# An antibody interface on a bacterial PIN-family toxin

The surface covered by this antibody Fv consists of a histidine-bearing loop, a neighbouring hydrophobic patch, an acidic helix and part of the C-terminal region. It belongs to a putative PIN-family toxin from a bacterial toxin-antitoxin system. The structures and binding effects described here, however plausible, are computed rather than measured.

Target sequence: MRVVFDTGTVVSALLFTHGQLAWLRTHWASGDCTPLLSAATAAELTRVLAYPKFKLSADEQHELLGDYLPFAEIVARPRRCPVICRDPADQPFLDLAHSSGATVLVSGDADLSSLAGQTAFDIESPAAYRQRVLGR

Starting antibody: VH: EVQLVQSGAEVKKPGASVKVSCKASGYTFTDYSMHWVRQAPGQGLEWIGYINPSDGFTTYRRKFQGRVTMTADTSTSTVYMELSSLRSEDTAVYYCARVVQKSVRAYTDYWGQGTLVTVSS VL: DVQVTQSPSSLSASVGDRVTITCRSSQSRKGTLAQKLLSWYLHKPGKAPQLLIYEASKRASGVPDRFSGSGSGTDFTLTISSLQPEDFATYYCQQFRVNNDTFGQGTKVEIK

Co-folded model of the target and the binder:
Amino acid sequence: MRVVFDTGTVVSALLFTHGQLAWLRTHWASGDCTPLLSAATAAELTRVLAYPKFKLSADEQHELLGDYLPFAEIVARPRRCPVICRDPADQPFLDLAHSSGATVLVSGDADLSSLAGQTAFDIESPAAYRQRVLGR
Amino acid sequence: EVQLVQSGAEVKKPGASVKVSCKASGYTFTDYSMHWVRQAPGQGLEWIGYINPSDGFTTYRRKFQGRVTMTADTSTSTVYMELSSLRSEDTAVYYCARVVQKSVRAYTDYWGQGTLVTVSS
Amino acid sequence: DVQVTQSPSSLSASVGDRVTITCRSSQSRKGTLAQKLLSWYLHKPGKAPQLLIYEASKRASGVPDRFSGSGSGTDFTLTISSLQPEDFATYYCQQFRVNNDTFGQGTKVEIK
């Protein structure tokens, strides 16, 4: 299953062992899904992990990236999705999902979730994705 | 001051269920997850699982999956752990413990006084 | 499954002794992140466990400075620099992992 995860979802999964999204780390490592990245979404992930509020050293940031990037497929130069997100910061996720032939875009962002049913790929909340994959 | 106050000791027969409560005070209940941990006689501490009171999300150690249920009541700031199909091996002191999670940092800082559950015929 | 193993399982010591307890994770490396998730607890019979050290090396509030923790990766150490009468107890390490927040098996520190 080919999946795009938004940055907030990935960061939450990597940072919080007791968070709702921590199960995603096992999900990626098992090969049950292939997470998808573009240069734009990888750069955003790297930048967000560097936010001072997370209190991570550069080595720790690289460690967390090492728990995700090896399982991801890189998509070069995604083409524009015909569906436009009202928040331009979120458009790279739509473009990536469109260009990669992703099955689903997983996001808790209202601007992305409001587009469900308008794209060739599904858009699910992290909670809905978990319920569908794990049954809980 | 943070306090975790657990329900009193229980005596049960094999095959029964037990429900232990842990009432939290002195902090914002929904901001912290709660561990349940037990210690059988002569044994070490054994992690059972945790609950996040903010959304009811739970994670159970595999060995307890299917026999344990954790719930939270935000109106009373109380977590519950129910263990079913009791066996003599489930005789233990059961603890709740508050989990601190900040970014990648996690530990338990406050513990309940413990609840002795005895399973005997 | 990640296992957390303590060494030794028990030891005998006298008041004033330096005591060293080790905790090892069976899974190699999470580098410096493993420190953020490693804690030490003191447990006496009839009492609740007490947090001593969090984030591998930080003392919890009210914990005397004779207690120290160190380590990274897979190997962590609790040191009691000068054992006191109240320090005879069982000590546990715990490492938080996804779906597995297990404790070491414990190290019982007994009076010689």

Numbering is sequential along each chain and follows no antibody scheme. Antibody residues are marked heavy or light, and all others belong to the target. Each variant is built from and compared with the incumbent, the best design up to that point.

## The heavy CDR3 loop and its light-chain neighbours

Computationally, the variant carrying threonine in place of heavy Ser103 and glycine in place of light Asn99 binds more favorably than the starting antibody. The serine hydrogen-bonds to the backbone of Phe54, whereas threonine, with its extra methyl group, rests against Leu15 and Phe54. Light position 99 makes no lasting contact in either form. Elsewhere, heavy Thr58 gains a backbone hydrogen bond to Arg136 and heavy Arg105 loses its bond to Lys55, so the source of the gain is unclear. Both replacements are kept.

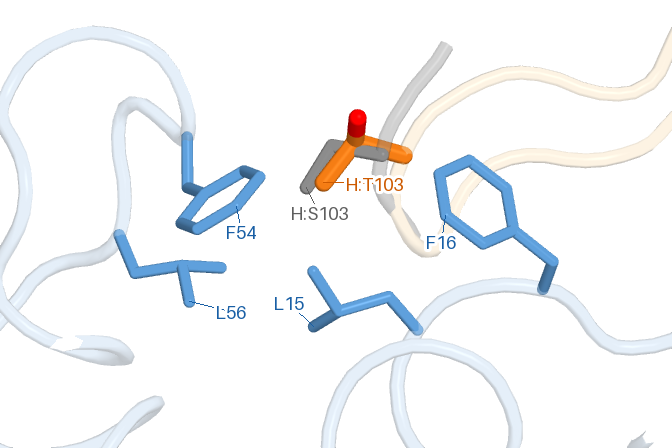
Threonine in place of heavy Ser103 near Leu15 and Phe54, with the old side chain gray, the new one orange and target residues blue. The close-ups each come from a single predicted structure, whose polar contacts are dashed; the text goes by what most predictions agree on, which may be fewer bonds.

The next variant has glutamate in place of heavy Gln101, serine in place of heavy Thr103 and arginine in place of light Leu37, and its predicted hold is tighter. Glutamate keeps the glutamine's contacts along Phe16, Thr17 and His18, where a carboxylate may accept backbone hydrogen bonds more strongly. The restored serine bonds to Phe54 again, and heavy Arg105 recovers Lys55. The new arginine lies against Thr17, which leucine only grazed, despite the like charge of nearby Arg25. All three pass into the incumbent.

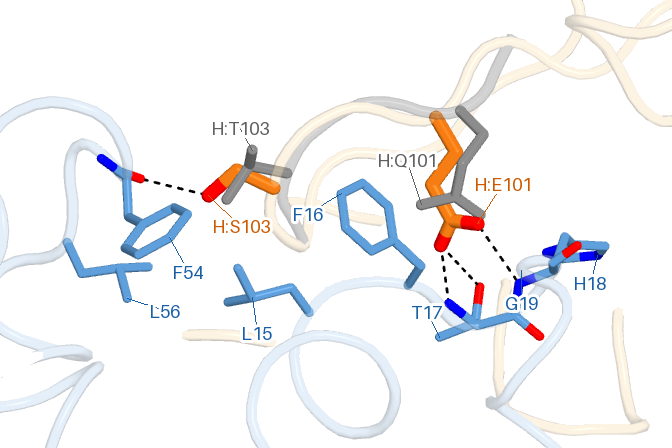
Glutamate in place of heavy Gln101 and serine in place of heavy Thr103, beside Thr17, His18 and Phe54.

The expected effect on affinity of serine in place of heavy Asn52, with phenylalanine in place of light Arg37, is detrimental. Phenylalanine still meets Thr17 and removes the like-charge pairing, but the shorter serine loses the asparagine's hydrogen bond to the His18 backbone. Heavy Ser103 also lets go of Phe54. These losses may outweigh any electrostatic relief, and the incumbent stands.

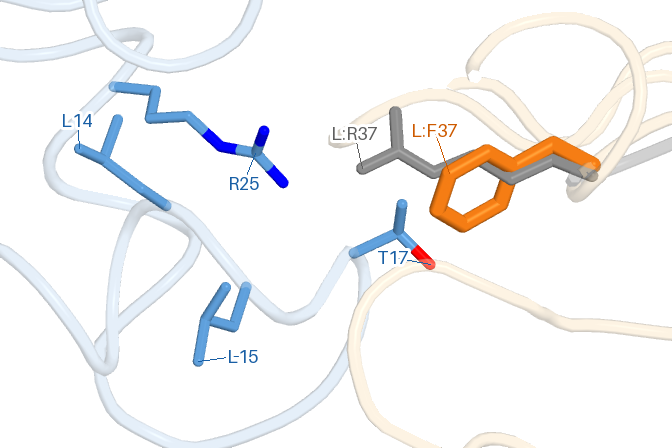
Phenylalanine in place of light Arg37, near Thr17 and Arg25.

As far as modelled binding goes, alanine in place of heavy Lys102, isoleucine in place of heavy Ser103 and serine in place of light Phe96 are together detrimental. Heavy position 102 is marginal either way. Isoleucine spreads across Leu15, Phe16 and Phe54 but has no hydroxyl for the backbone bond, while the light chain gives up an aromatic ring against His18. None is retained.

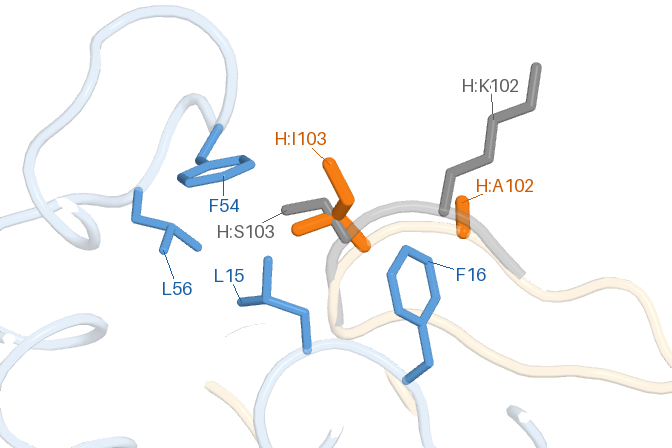
Isoleucine in place of heavy Ser103 and alanine in place of heavy Lys102, near Leu15, Phe16 and Phe54.

## The heavy CDR2 loop and the acidic helix

With tyrosine in place of heavy Asn52, tryptophan in place of heavy Phe57 and arginine in place of light Lys36, the antibody is computed to bind more favorably than the incumbent. Tyrosine exchanges the bond to the His18 backbone for packing against Gly19. Tryptophan keeps Arg130 and Arg136, leaves Leu134 and reaches Gly19 and Gln20, forming a hydrogen bond to the Gly19 backbone that a phenyl ring cannot offer. Heavy Tyr50 now bonds there too, and glycine's lack of a side chain plausibly lets these rings approach. Light Arg36 preserves the salt bridge to Glu60. All three are adopted.

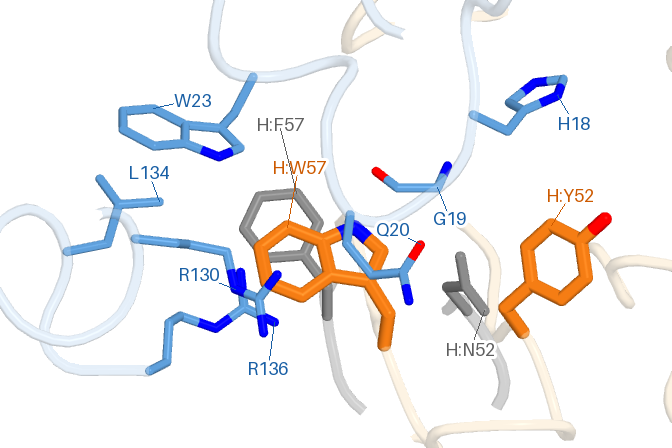
Tryptophan in place of heavy Phe57 and tyrosine in place of heavy Asn52, near Gly19, Gln20 and Arg130.

The change to tyrosine in place of heavy Asp55, isoleucine in place of heavy Val99 and asparagine in place of light Thr32 leaves the predicted hold far looser. Tyrosine maintains the contacts with Gln20, and isoleucine fits more closely against His18. Asparagine reaches Glu60 but drops the threonine's side-chain bond to Glu63. Heavy Tyr50 and heavy Trp57 also lose their bonds to Gly19, which may explain part of the decline. The variant is discarded.

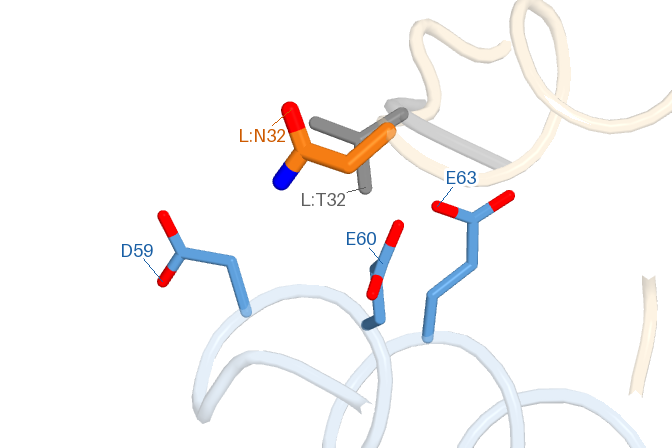
Asparagine in place of light Thr32, beside Asp59, Glu60 and Glu63.

The computed effect on affinity of alanine in place of heavy Tyr50, isoleucine in place of light Gly31 and glycine in place of light Asp101 is unfavorable. Isoleucine, like the glycine before it, only brushes Glu63. The truncations probably matter more, since they remove packing around His18, the tyrosine's bond to Gly19 and the aspartate's bond to His18. The incumbent is unchanged.

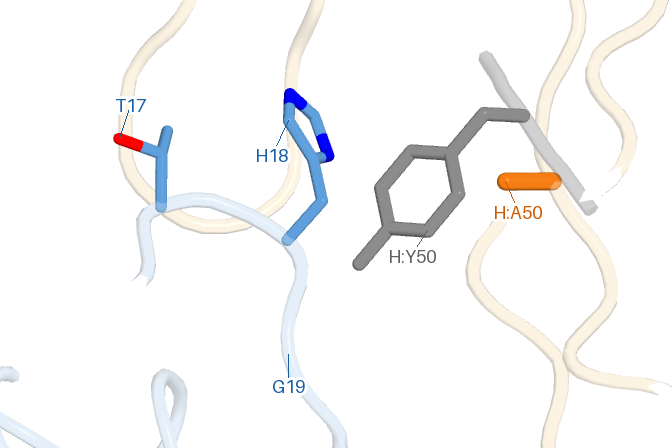
Alanine in place of heavy Tyr50, near Thr17, His18 and Gly19.

For predicted binding, tyrosine in place of heavy Trp57 with isoleucine in place of heavy Ser103 is detrimental. Tyrosine retains much of the tryptophan's packing but loses Arg136 and the Gly19 hydrogen bond. Isoleucine again trades the Phe54 bond for wider hydrophobic contact, and heavy Arg105 loses its bond to Lys55. Packing seems a poor substitute for these polar contacts, and neither replacement is kept.

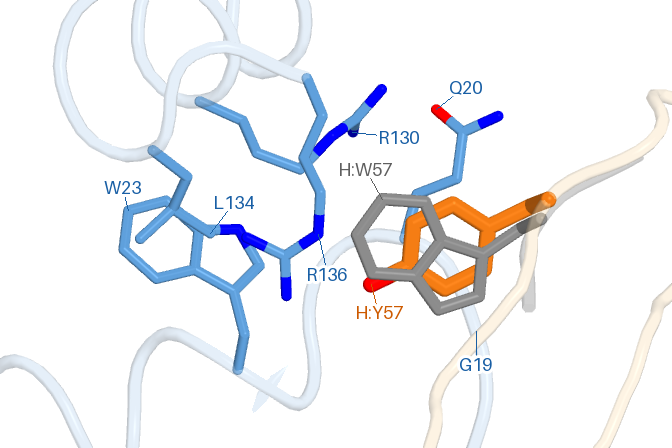
Tyrosine in place of heavy Trp57, near Gly19, Gln20, Arg130 and Arg136.

## The residues around His18 and Gln20

In the model, the variant carrying arginine in place of both heavy Asp55 and light Asp101 binds far less favorably than the incumbent. The aspartates hydrogen-bond to Gln20 and His18 respectively, and long, positive side chains may fit neither site. No reliable bound arrangement emerges, so the new contacts are unknown, and the variant is set aside.

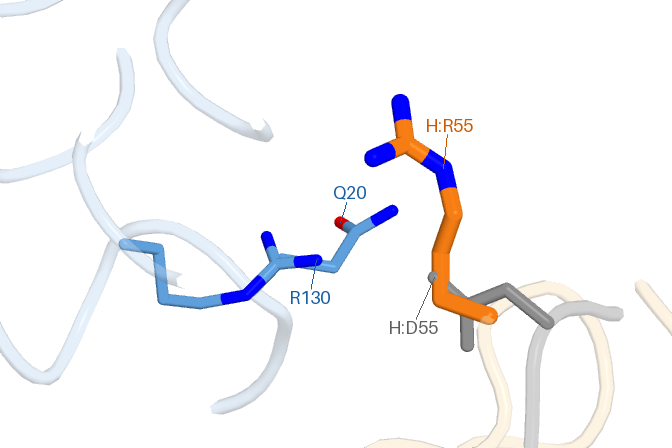
Arginine in place of heavy Asp55, laid onto the incumbent's pose near Gln20 and Arg130.

Another variant has phenylalanine in place of heavy Tyr50, tyrosine in place of heavy Asp55 and glycine in place of heavy Ser103, and its expected hold is much looser. It lacks the hydroxyls that bond to the Gly19 and Phe54 backbones and enlarges the partner of Gln20. Any of these could contribute, but its placement is too uncertain to tell. The incumbent remains.

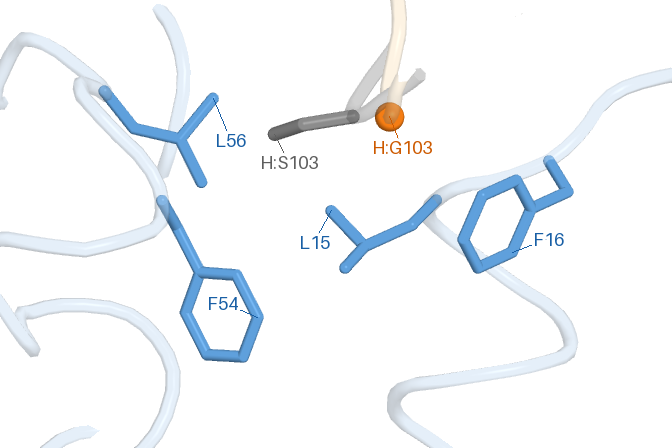
Glycine in place of heavy Ser103, with Leu15, Phe16 and Phe54.

The predicted effect on affinity of lysine in place of heavy Tyr50, valine in place of heavy Asp55 and tyrosine in place of heavy Glu101 is strongly detrimental. The original side chains together engage the whole stretch from Phe16 to Gln20, so disruption there is a reasonable inference, although there is no dependable pose to inspect. Nothing is carried forward.

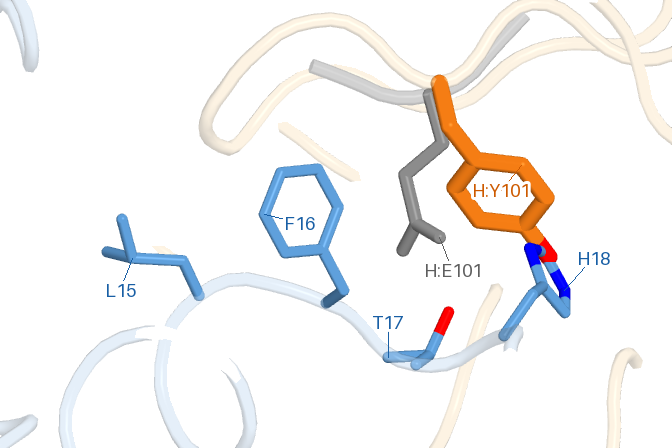
Tyrosine in place of heavy Glu101, laid onto the incumbent's pose beside Phe16, Thr17 and His18.

## The surface between Gly19 and the C terminus

As far as computed binding goes, phenylalanine in place of heavy Trp57, glutamine in place of heavy Glu101 and glycine in place of heavy Ser103 are severely detrimental. Phenylalanine leaves Gly19 and Gln20 for Trp23 and Leu134, and glycine gives up Phe54. Glutamine preserves the glutamate's hydrogen bonds, so the visible losses lie mainly at the other positions. The variant is dropped.

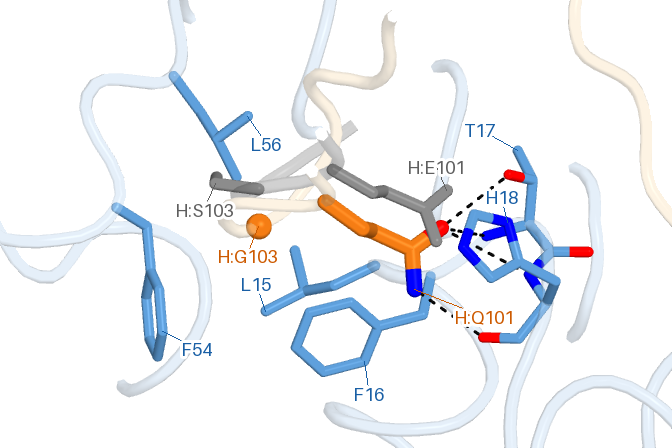
Glutamine in place of heavy Glu101 and glycine in place of heavy Ser103, near Thr17, His18 and Phe54.

Computationally, the antibody with phenylalanine in place of heavy Trp57, glutamine in place of heavy Glu101 and isoleucine in place of light Thr32 binds less favorably than the incumbent. Phenylalanine again misses Gly19, and here glutamine bonds only to the backbone of Thr17 and His18. Isoleucine sets a nonpolar group against Asp59 and Glu60 and forfeits the hydroxyl's bond to Glu63, probably a poor exchange on an acidic helix. The incumbent stays.

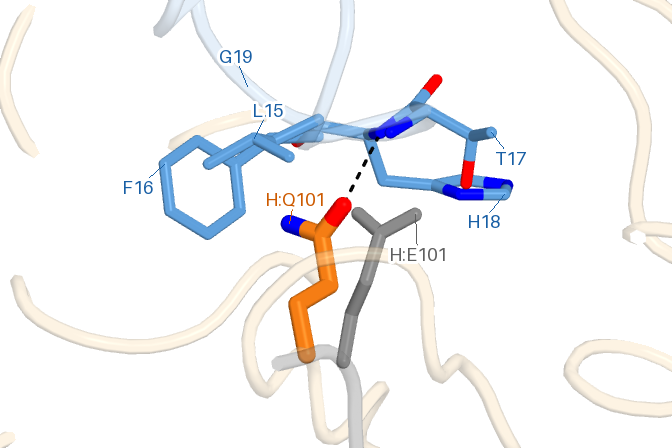
Glutamine in place of heavy Glu101, beside Phe16, Thr17 and His18.

With phenylalanine in place of heavy Trp57 and aspartate in place of light Val98, the modelled hold is looser. Aspartate exchanges the valine's packing against Thr17 and Ala22 for a salt bridge to Arg25, and heavy Asp55 pairs with Arg130. These charge pairs apparently fail to offset the lost packing and the missing hydrogen bonds to Gly19 and Gln20. Neither replacement is adopted.

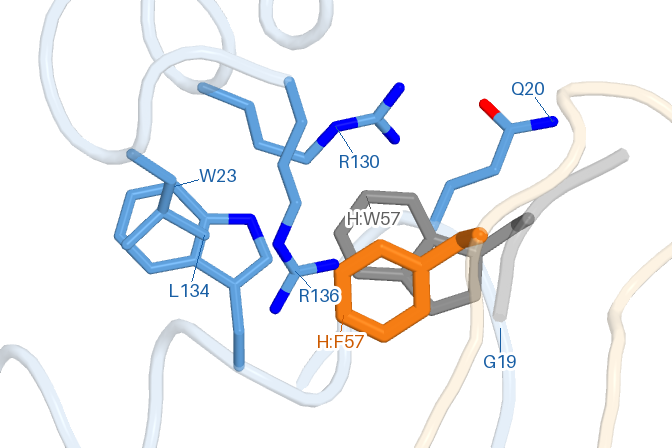
Phenylalanine in place of heavy Trp57, near Gly19, Trp23 and Arg130.

The expected effect on affinity of phenylalanine in place of heavy Trp57, leucine in place of heavy Ser103 and tyrosine in place of light Val98 is a large loss. Phenylalanine still touches Gly19 and leucine touches Phe54, but neither hydrogen-bonds there. Tyrosine trades Ala22 for Arg25, and the Lys55 bond passes from heavy Arg105 to light Arg36. Contact without the original bonds again appears insufficient, and the variant is rejected.

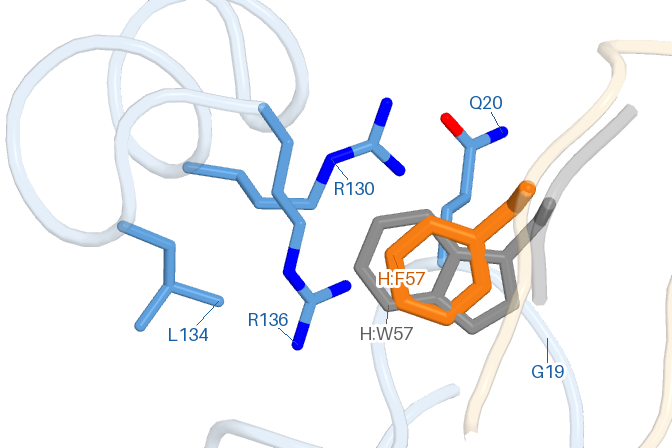
Phenylalanine in place of heavy Trp57, with Gly19, Arg130 and Arg136.

## The tip of heavy CDR3

For modelled binding, tryptophan in place of heavy Ser103, leucine in place of heavy Val104 and leucine in place of light Phe96 are markedly detrimental. Tryptophan covers Leu15, Phe16 and Phe54 without the serine's hydrogen bond. Heavy Leu104 keeps the backbone bond to Leu15 but exchanges Leu56 for Phe16, while light Leu96 still meets His18. Crowding is possible, though the contacts do not fully explain so large a decline. The incumbent is retained.

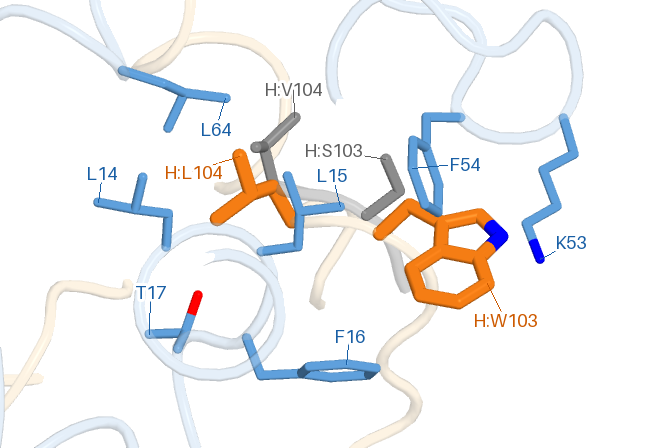
Leucine in place of heavy Val104 and tryptophan in place of heavy Ser103, near Leu15, Phe16, Phe54 and Leu64.

The variant carrying serine in place of heavy Tyr50, threonine in place of heavy Glu101 and lysine in place of heavy Arg105 is computed to bind far less favorably. Serine scarcely reaches His18 and loses Gly19, while threonine touches His18 without any of the glutamate's hydrogen bonds. Lysine keeps the charge but makes no stable contact, suggesting that the Lys55 bond benefits from arginine's reach and geometry. None is kept.

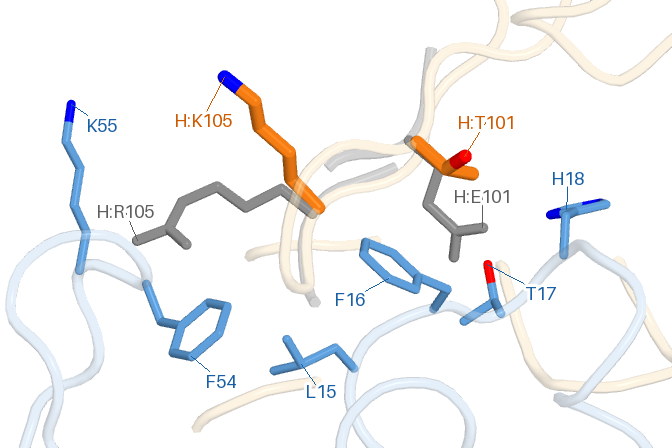
Threonine in place of heavy Glu101 and lysine in place of heavy Arg105, near Thr17, His18 and Lys55.

## The interface as a whole

The best design overall differs from the start by heavy Tyr52, Trp57 and Glu101 and by light Arg36, Arg37 and Gly99. It is predicted to bind far better than the starting antibody, and its interface is modelled with confidence.

Final antibody: VH: EVQLVQSGAEVKKPGASVKVSCKASGYTFTDYSMHWVRQAPGQGLEWIGYIYPSDGWTTYRRKFQGRVTMTADTSTSTVYMELSSLRSEDTAVYYCARVVEKSVRAYTDYWGQGTLVTVSS VL: DVQVTQSPSSLSASVGDRVTITCRSSQSRKGTLAQRRLSWYLHKPGKAPQLLIYEASKRASGVPDRFSGSGSGTDFTLTISSLQPEDFATYYCQQFRVGNDTFGQGTKVEIK

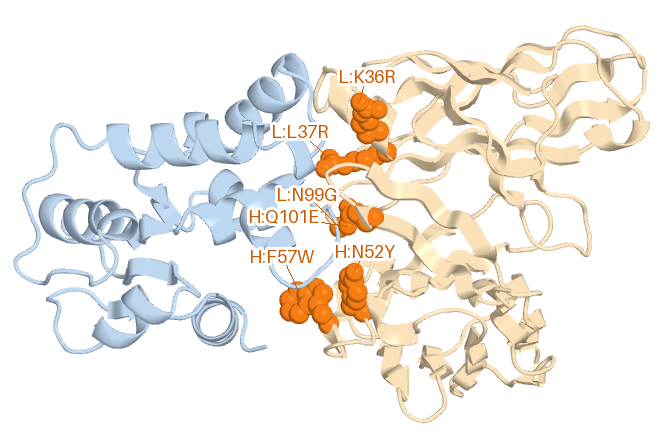
The final complex, with the target pale blue, the antibody pale orange and side chains that differ from the start as orange spheres.

Because every variant combines replacements, preferences at single positions remain inferences. The predictions chiefly favor a binder that surrounds the loop from Phe16 to Gln20 and hydrogen-bonds to its backbone. This means tyrosines at heavy 50 and 52 and tryptophan at heavy 57 around Gly19, with carboxylates at heavy 101 and light 101 and phenylalanine at light 96 against His18. Aspartate suits heavy 55 beside Gln20, as every variant replacing it fares far worse.

At the hydrophobic patch, the predictions favor a small hydroxyl-bearing residue at heavy 103, a compact valine at heavy 104 and arginine at heavy 105. Along the acidic helix, they favor positive side chains at light 29 and 36 for Asp67 and Glu60, threonine at light 32 for Glu63, and leucine at light 33 against Leu64. They disfavor shortening the side chains around His18, placing glycine or a bulky hydrophobe at heavy 103, and surrendering hydrogen bonds to the Gly19 backbone for extra packing or a new salt bridge.